The target is a DNA-binding protein, or possibly one domain of it. The site is a mostly helical surface with adjoining loops, where aromatic and aliphatic side chains lie beside polar groups and exposed backbone.

Target sequence: MNNLMTTKQVADFCGVSVSTVLRWNSVNRRTGQKYRPDFPDPDIKSCPNKWASRKIYKFAGVIEECEAAQI

Starting design, a 79-residue minibinder: SLEIIVELYPKYNRKLRRLVMSTRGLPSRRQLRRFASQLVRERMRDMRAAGISASPRFQRSARRFFYQIGLDLTREKAQ

In silico complex, binder last:
């Protein structure tokens, strides 16, 4: 299990295009908020950006169940 | 465990993509809600088979996620 995920890995996990993930991270000028506010900010801002995998799992509704199961 | 759930998760998203892409034209919001509910049921069945339970609150979160992904996929299809 990867500790960090690239934009492509996030897209593959969520079943969407890389362009969609990039859009999620983009700011909506009308609201000043990301197009997908519940999508986490990158943990490493680089080329490519990287996210801690647990943040992506939480976004996808996976980790809360897994956290409970781990106890 | 976490590893099992994470490994199964892309399966649901690939199926959602197939449902969206196989719909004539663009799926309606009602159709997307139906797809999301179908995937939640499949996920809960798989989790129960693996010995993992999920609360109703968590099921609602999962349905919301699949619905939102459905909207994103519909946008991709329209392009």
């Amino acid at each position: 299990m990867n500790n960090l995920m690239t934009t492509k890995q996030v897209a593959d996990f969520c079943g969407v295009s890389v362009s969609t993930v990039l859009r999620w991270n983009s700011v909506n000028r009308r609201t000043g908020q990301k197009y997908r506010p519940d999508f986490p900010d990158p943990d490493i801002k680089s080329c490519p950006n990287k996210w801690a995998s647990r943040k992506i799992y939480k976004f996808a509704g996976v980790i809360e169940e897994c956290e409970a199961a781990q106890i | 465990s976490l590893e099992i759930i994470v490994e199964l998760y892309p399966k649901y998203n690939r199926k959602l993509r197939r449902l969206v892409m196989s719909t004539r034209g663009l799926p309606s919001r009602r159709q997307l809600r139906r797809f999301a509910s179908q995937l939640v049921r499949e996920r809960m069945r798989d989790m129960r088979a693996a010995g993992i339970s999920a609360s109703p609150r968590f099921q609602r979160s999962a349905r919301r996620f699949f619905y939102q992904i459905g909207l994103d996929l519909t946008r991709e299809k329209a392009q």

All structures and binding effects here are computed, so treat them as informed guesses rather than measurements.

At the start, binder helix 1 lies against target residues including F13, Y57 and V62. Helix 3 runs from target E64 and F59 across to V16, W24 and S17, while helix 2 makes little contact.

## Mutant 1: V6E

Taken alone, the V6E variant is predicted to bind less tightly than the starting design, our current lead. Binder V6, in helix 1, rests against target Y57. Glutamate still reaches that ring, but neighbouring binder I5 loses target V62. A charge is probably a poor match for this hydrophobic patch, and valine stays.

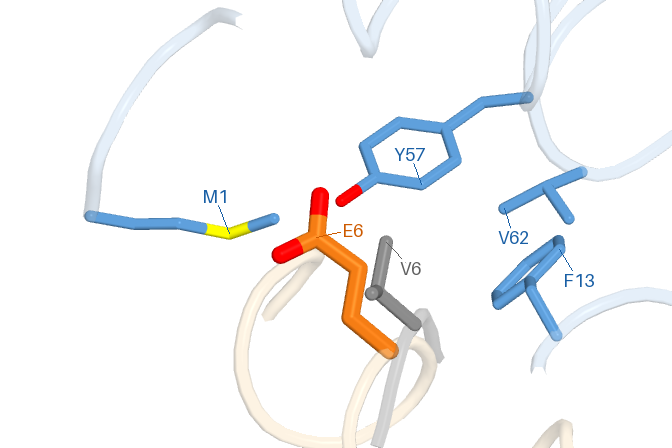
V6E near target M1, F13, Y57 and V62, with the old side chain gray, the new one orange and target residues blue. In every panel, a dashed line is a polar contact in that particular model; only those that persist from model to model count as bonds in the text.

## Mutant 2: F65W

Predicted binding after F65W is about the same. In helix 3, phenylalanine contacts target F59 and A60, whereas tryptophan contacts C14 and A60. Elsewhere, binder R43 loses its hydrogen bond to the target G61 backbone, and binder F58 and Q68 lose target V62 and R36, respectively. The larger ring seems to fit without a net benefit, and it is not kept.

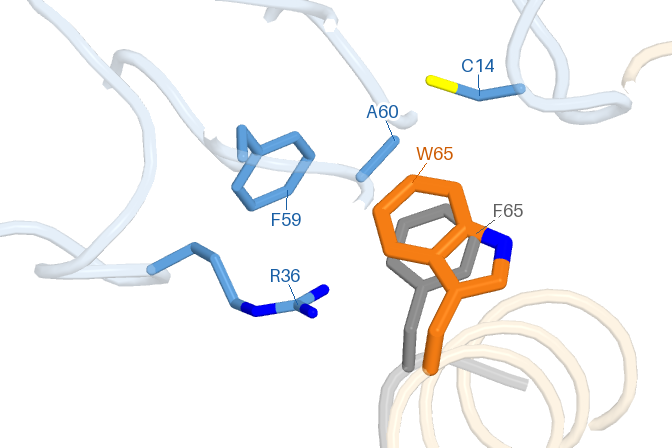
F65W with target C14, R36, F59 and A60.

## Mutant 3: I69Y

According to the structural model, I69Y sharply decreases binding. Binder I69, in helix 3, nestles against target V16 and W24. With tyrosine the binder cannot be placed reliably, so there are no new contacts to interpret. A likely explanation is that the long, hydroxyl-tipped ring cannot fit where isoleucine does.

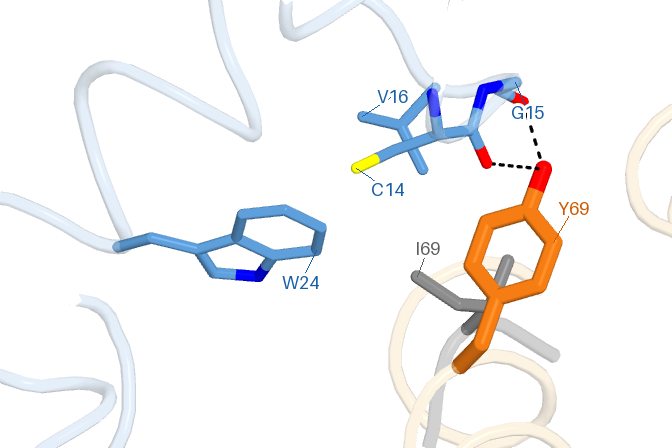
I69Y with target C14, G15, V16 and W24.

## Mutant 4: V6I

On its own, V6I is expected to bind about as tightly as the current lead. Isoleucine preserves the contact with target Y57, although binder I5 again loses target V62. That loss also accompanies V6E, so it probably does not explain the glutamate result by itself. The lead keeps valine.

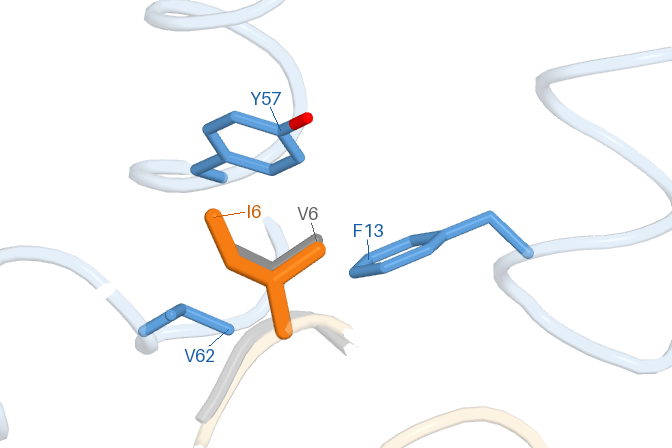
V6I with target F13, Y57 and V62.

## Mutant 5: E76Y

Binding after E76Y is computed to be much weaker. Binder E76, near the end of helix 3, hydrogen bonds to the backbone of target S17 and the side chains of S17 and T20. The tyrosine variant has no trustworthy docked structure. Presumably a single hydroxyl on a bulky ring cannot replace a carboxylate that accepts several hydrogen bonds at once.

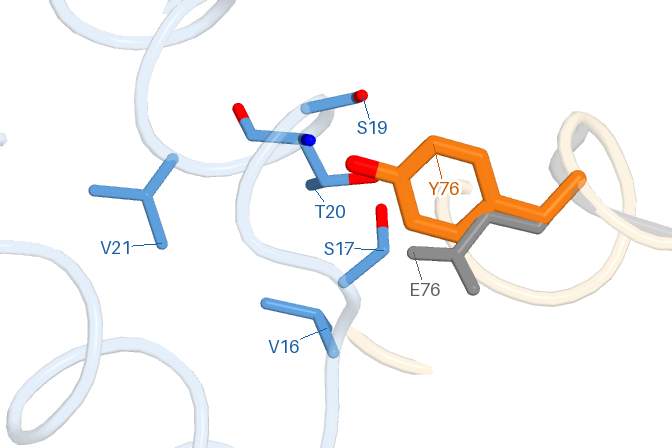
E76Y laid onto the earlier design's pose, with target V16, S17, S19, T20 and V21.

## Mutant 6: M47H

In the model, M47H leaves binding essentially unaffected. Neither side chain at this helix 2 position touches the target consistently. Binder F65 picks up a contact with target C14, apparently to little effect, and the mutation is not carried forward.

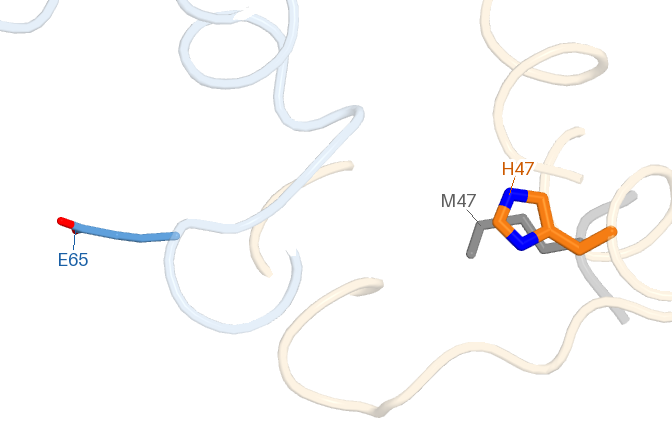
M47H with target E65.

## Mutant 7: T74V

Taken alone, the T74V variant is predicted to bind more tightly, and it becomes the current lead. Position 74 is in helix 3, but neither threonine nor valine makes a lasting contact with the target, so the contacts do not explain the gain. Swapping a hydroxyl for a methyl might improve the binder's own packing.

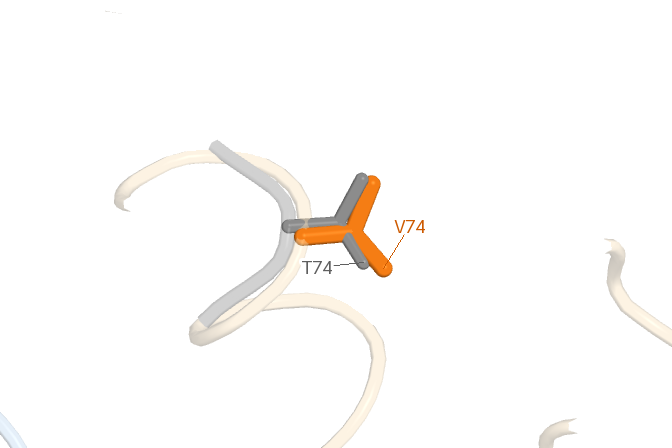
T74V, with no target residue close enough to draw.

## Mutant 8: V6A

Modelled binding after V6A is weaker than for the current lead, which now carries T74V. Alanine still touches target Y57, while binder Q68 loses target R36. Together with the glutamate and isoleucine results, this suggests that position 6 needs a nonpolar side chain with more bulk than a methyl.

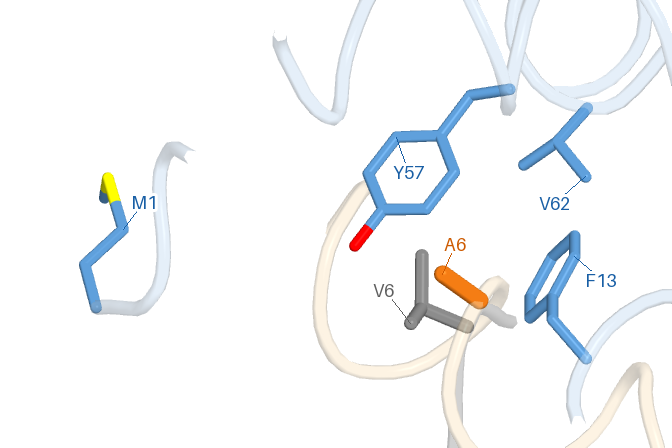
V6A with target M1, F13, Y57 and V62.

## Mutant 9: S37A

According to the structural model, S37A makes no real difference to binding. This helix 2 position has no stable target contact before or after, and serine stays. Binder Q68 loses target R36 here too, which suggests that this contact matters little.

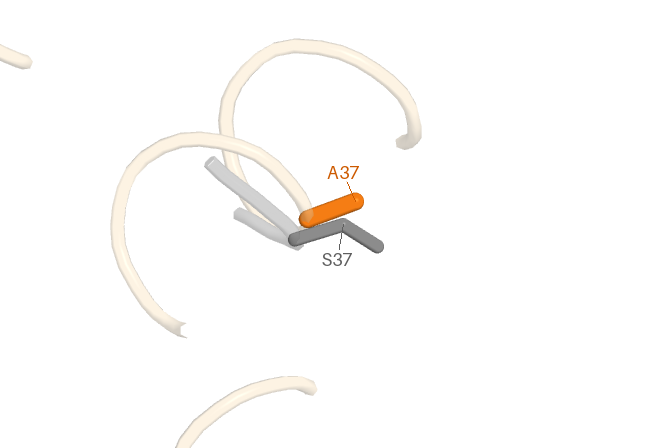
S37A, with no target residue near enough to show.

## Mutant 10: S61R

The S61R variant is expected to hold the target about as tightly as the current lead. Binder S61, in helix 3, only grazes target G61. Arginine extends to target K58, E64 and E65 as well, but merely brushes them, and binder Q68 loses target R36. Despite the nearby glutamates, no salt bridge appears, which may be why nothing is gained. Serine is retained.

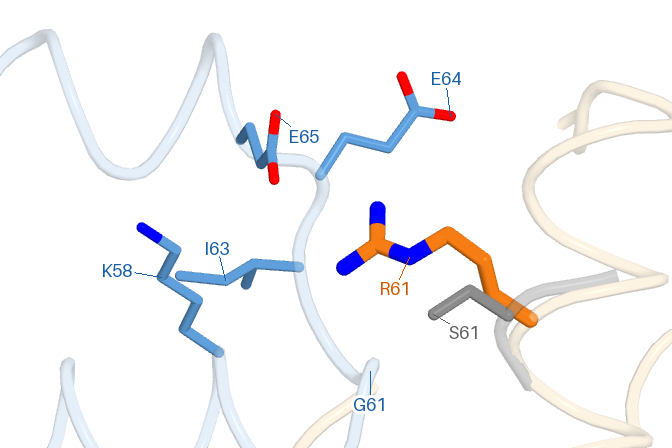
S61R with target K58, G61, I63, E64 and E65.

## Mutant 11: D72L

Predicted binding after D72L is far weaker. Binder D72, in helix 3, sits against target T20 and W24, hydrogen bonds to W24 and forms a salt bridge with target R36. Leucine has a similar branched shape but can make neither polar interaction. That probably explains why this mutant yields no dependable binding mode.

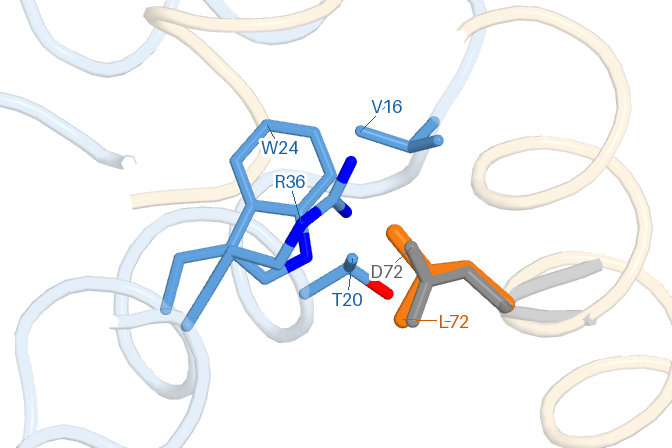
D72L laid onto the earlier design's pose, with target V16, T20, W24 and R36.

## Mutant 12: L73H

The model has L73H greatly decreasing binding. Binder L73, in helix 3, leans on target V16. Histidine keeps that contact and adds a hydrogen bond to the target G15 backbone, while binder N13 gains contacts with target C14 and G15. However, binder R17 loses its own bond to G15, and binder E76 loses its packing and backbone hydrogen bond with target S17. The new interactions seem to displace more valuable ones.

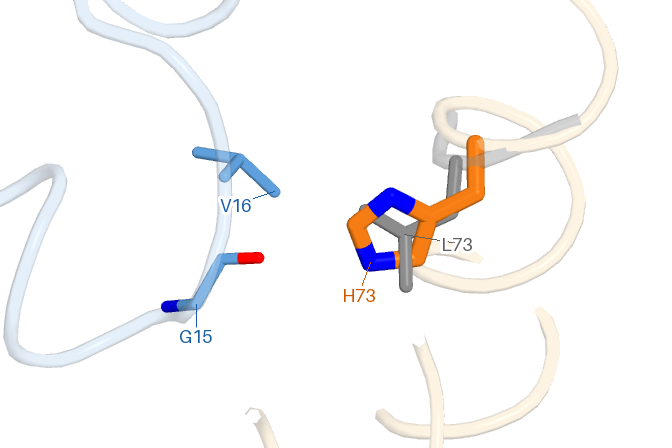
L73H with target G15 and V16.

## Mutant 13: E76L

Taken alone, the E76L variant is predicted to bind far less tightly than the current lead. Leucine's side chain cannot make glutamate's hydrogen bonds to target S17 and T20, and no reliable complex emerges. Since leucine is smaller than tyrosine, ring bulk alone is unlikely to be the problem at this position.

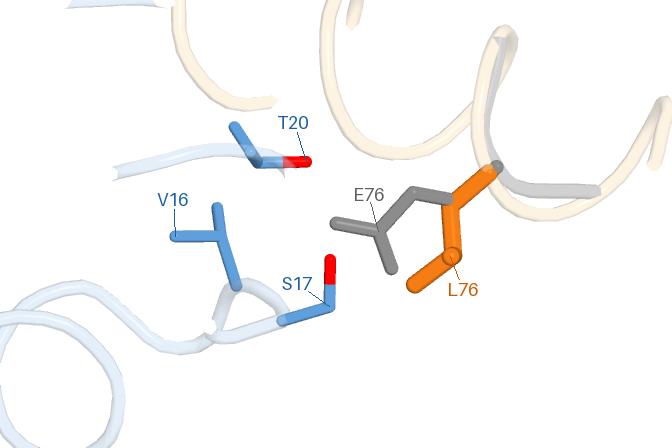
E76L overlaid on the earlier design's pose, with target V16, S17 and T20.

## Mutant 14: E76F

Computed binding after E76F is much weaker. Phenylalanine offers no good hydrogen bond acceptor to target S17 or T20, and the binder's placement is again uncertain. Added hydrophobic surface apparently cannot make up for the carboxylate.

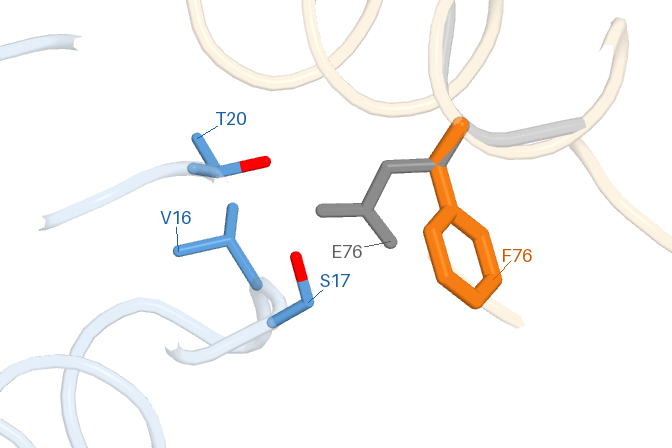
E76F overlaid on the earlier design's pose, with target V16, S17 and T20.

## Mutant 15: P10A

According to the structural model, P10A greatly increases binding, and it joins T74V in the current lead. Alanine contacts target F13 as proline did, but the rest of helix 1 adjusts. Binder L2 gains target C66, binder I5 moves from target V62 to E65, and binder V6 gains target F13. Binder Y9 gives up its packing and backbone hydrogen bond with target A60.

Proline lacks the amide hydrogen needed for regular helical bonding, whereas alanine strongly favors helices. A more regular helix 1 plausibly settles better against the target.

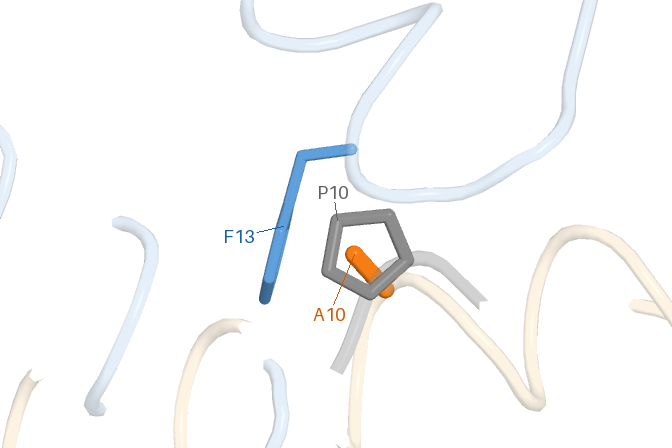
P10A with target F13.

## Mutant 16: E76R

The E76R variant is expected to bind far less tightly than the current lead. Glutamate accepts hydrogen bonds from target S17 and T20, while arginine is a longer, positively charged donor and gives no convincing bound arrangement. As with tyrosine, leucine and phenylalanine, losing the carboxylate is the likely cause.

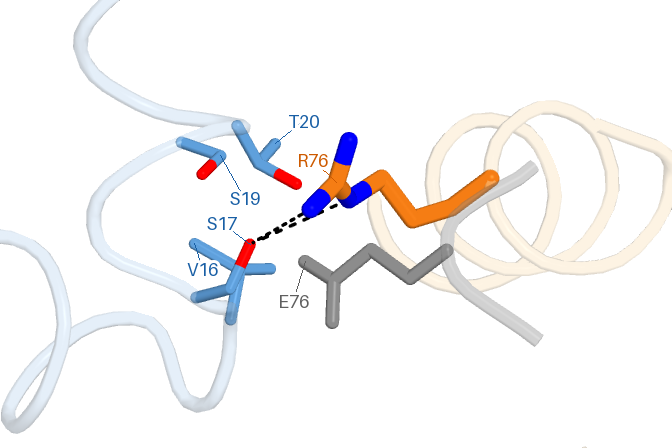
E76R laid onto the earlier design's pose, with target V16, S17, S19 and T20.

## The resulting design and what the target wants

The best design carries P10A and T74V and is predicted to bind far better than the start.

Final sequence: SLEIIVELYAKYNRKLRRLVMSTRGLPSRRQLRRFASQLVRERMRDMRAAGISASPRFQRSARRFFYQIGLDLVREKAQ

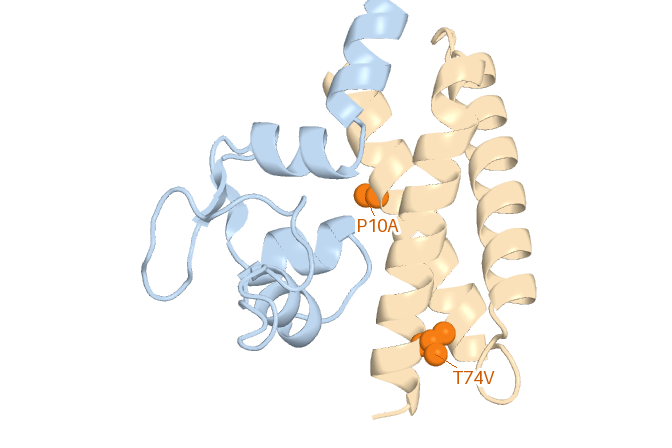
The whole final complex, with the target pale blue, the binder pale orange and the P10A and T74V side chains as orange spheres.

On binder helix 3, the predictions favor two carboxylates: D72 facing target W24 and R36, and E76 facing target S17 and T20. Beside them they favor aliphatic side chains, with I69 against target V16 and W24, and L73 against V16. Position 65 accepts either phenylalanine or tryptophan next to target A60.

On helix 1, they favor alanine over proline at position 10, against target F13, and valine or isoleucine at position 6, against target Y57. In the final model, binder Y9 hydrogen bonds to target E65, and binder N13 and R17 to the backbone of target F13 and G15, though no mutant tests those binder positions. Away from direct contact, valine is preferred to threonine at 74, while the changes tried at 37, 47 and 61 make little difference.

The predictions argue against replacing either carboxylate, putting a polar ring at 69 or 73, and making position 6 tiny or acidic.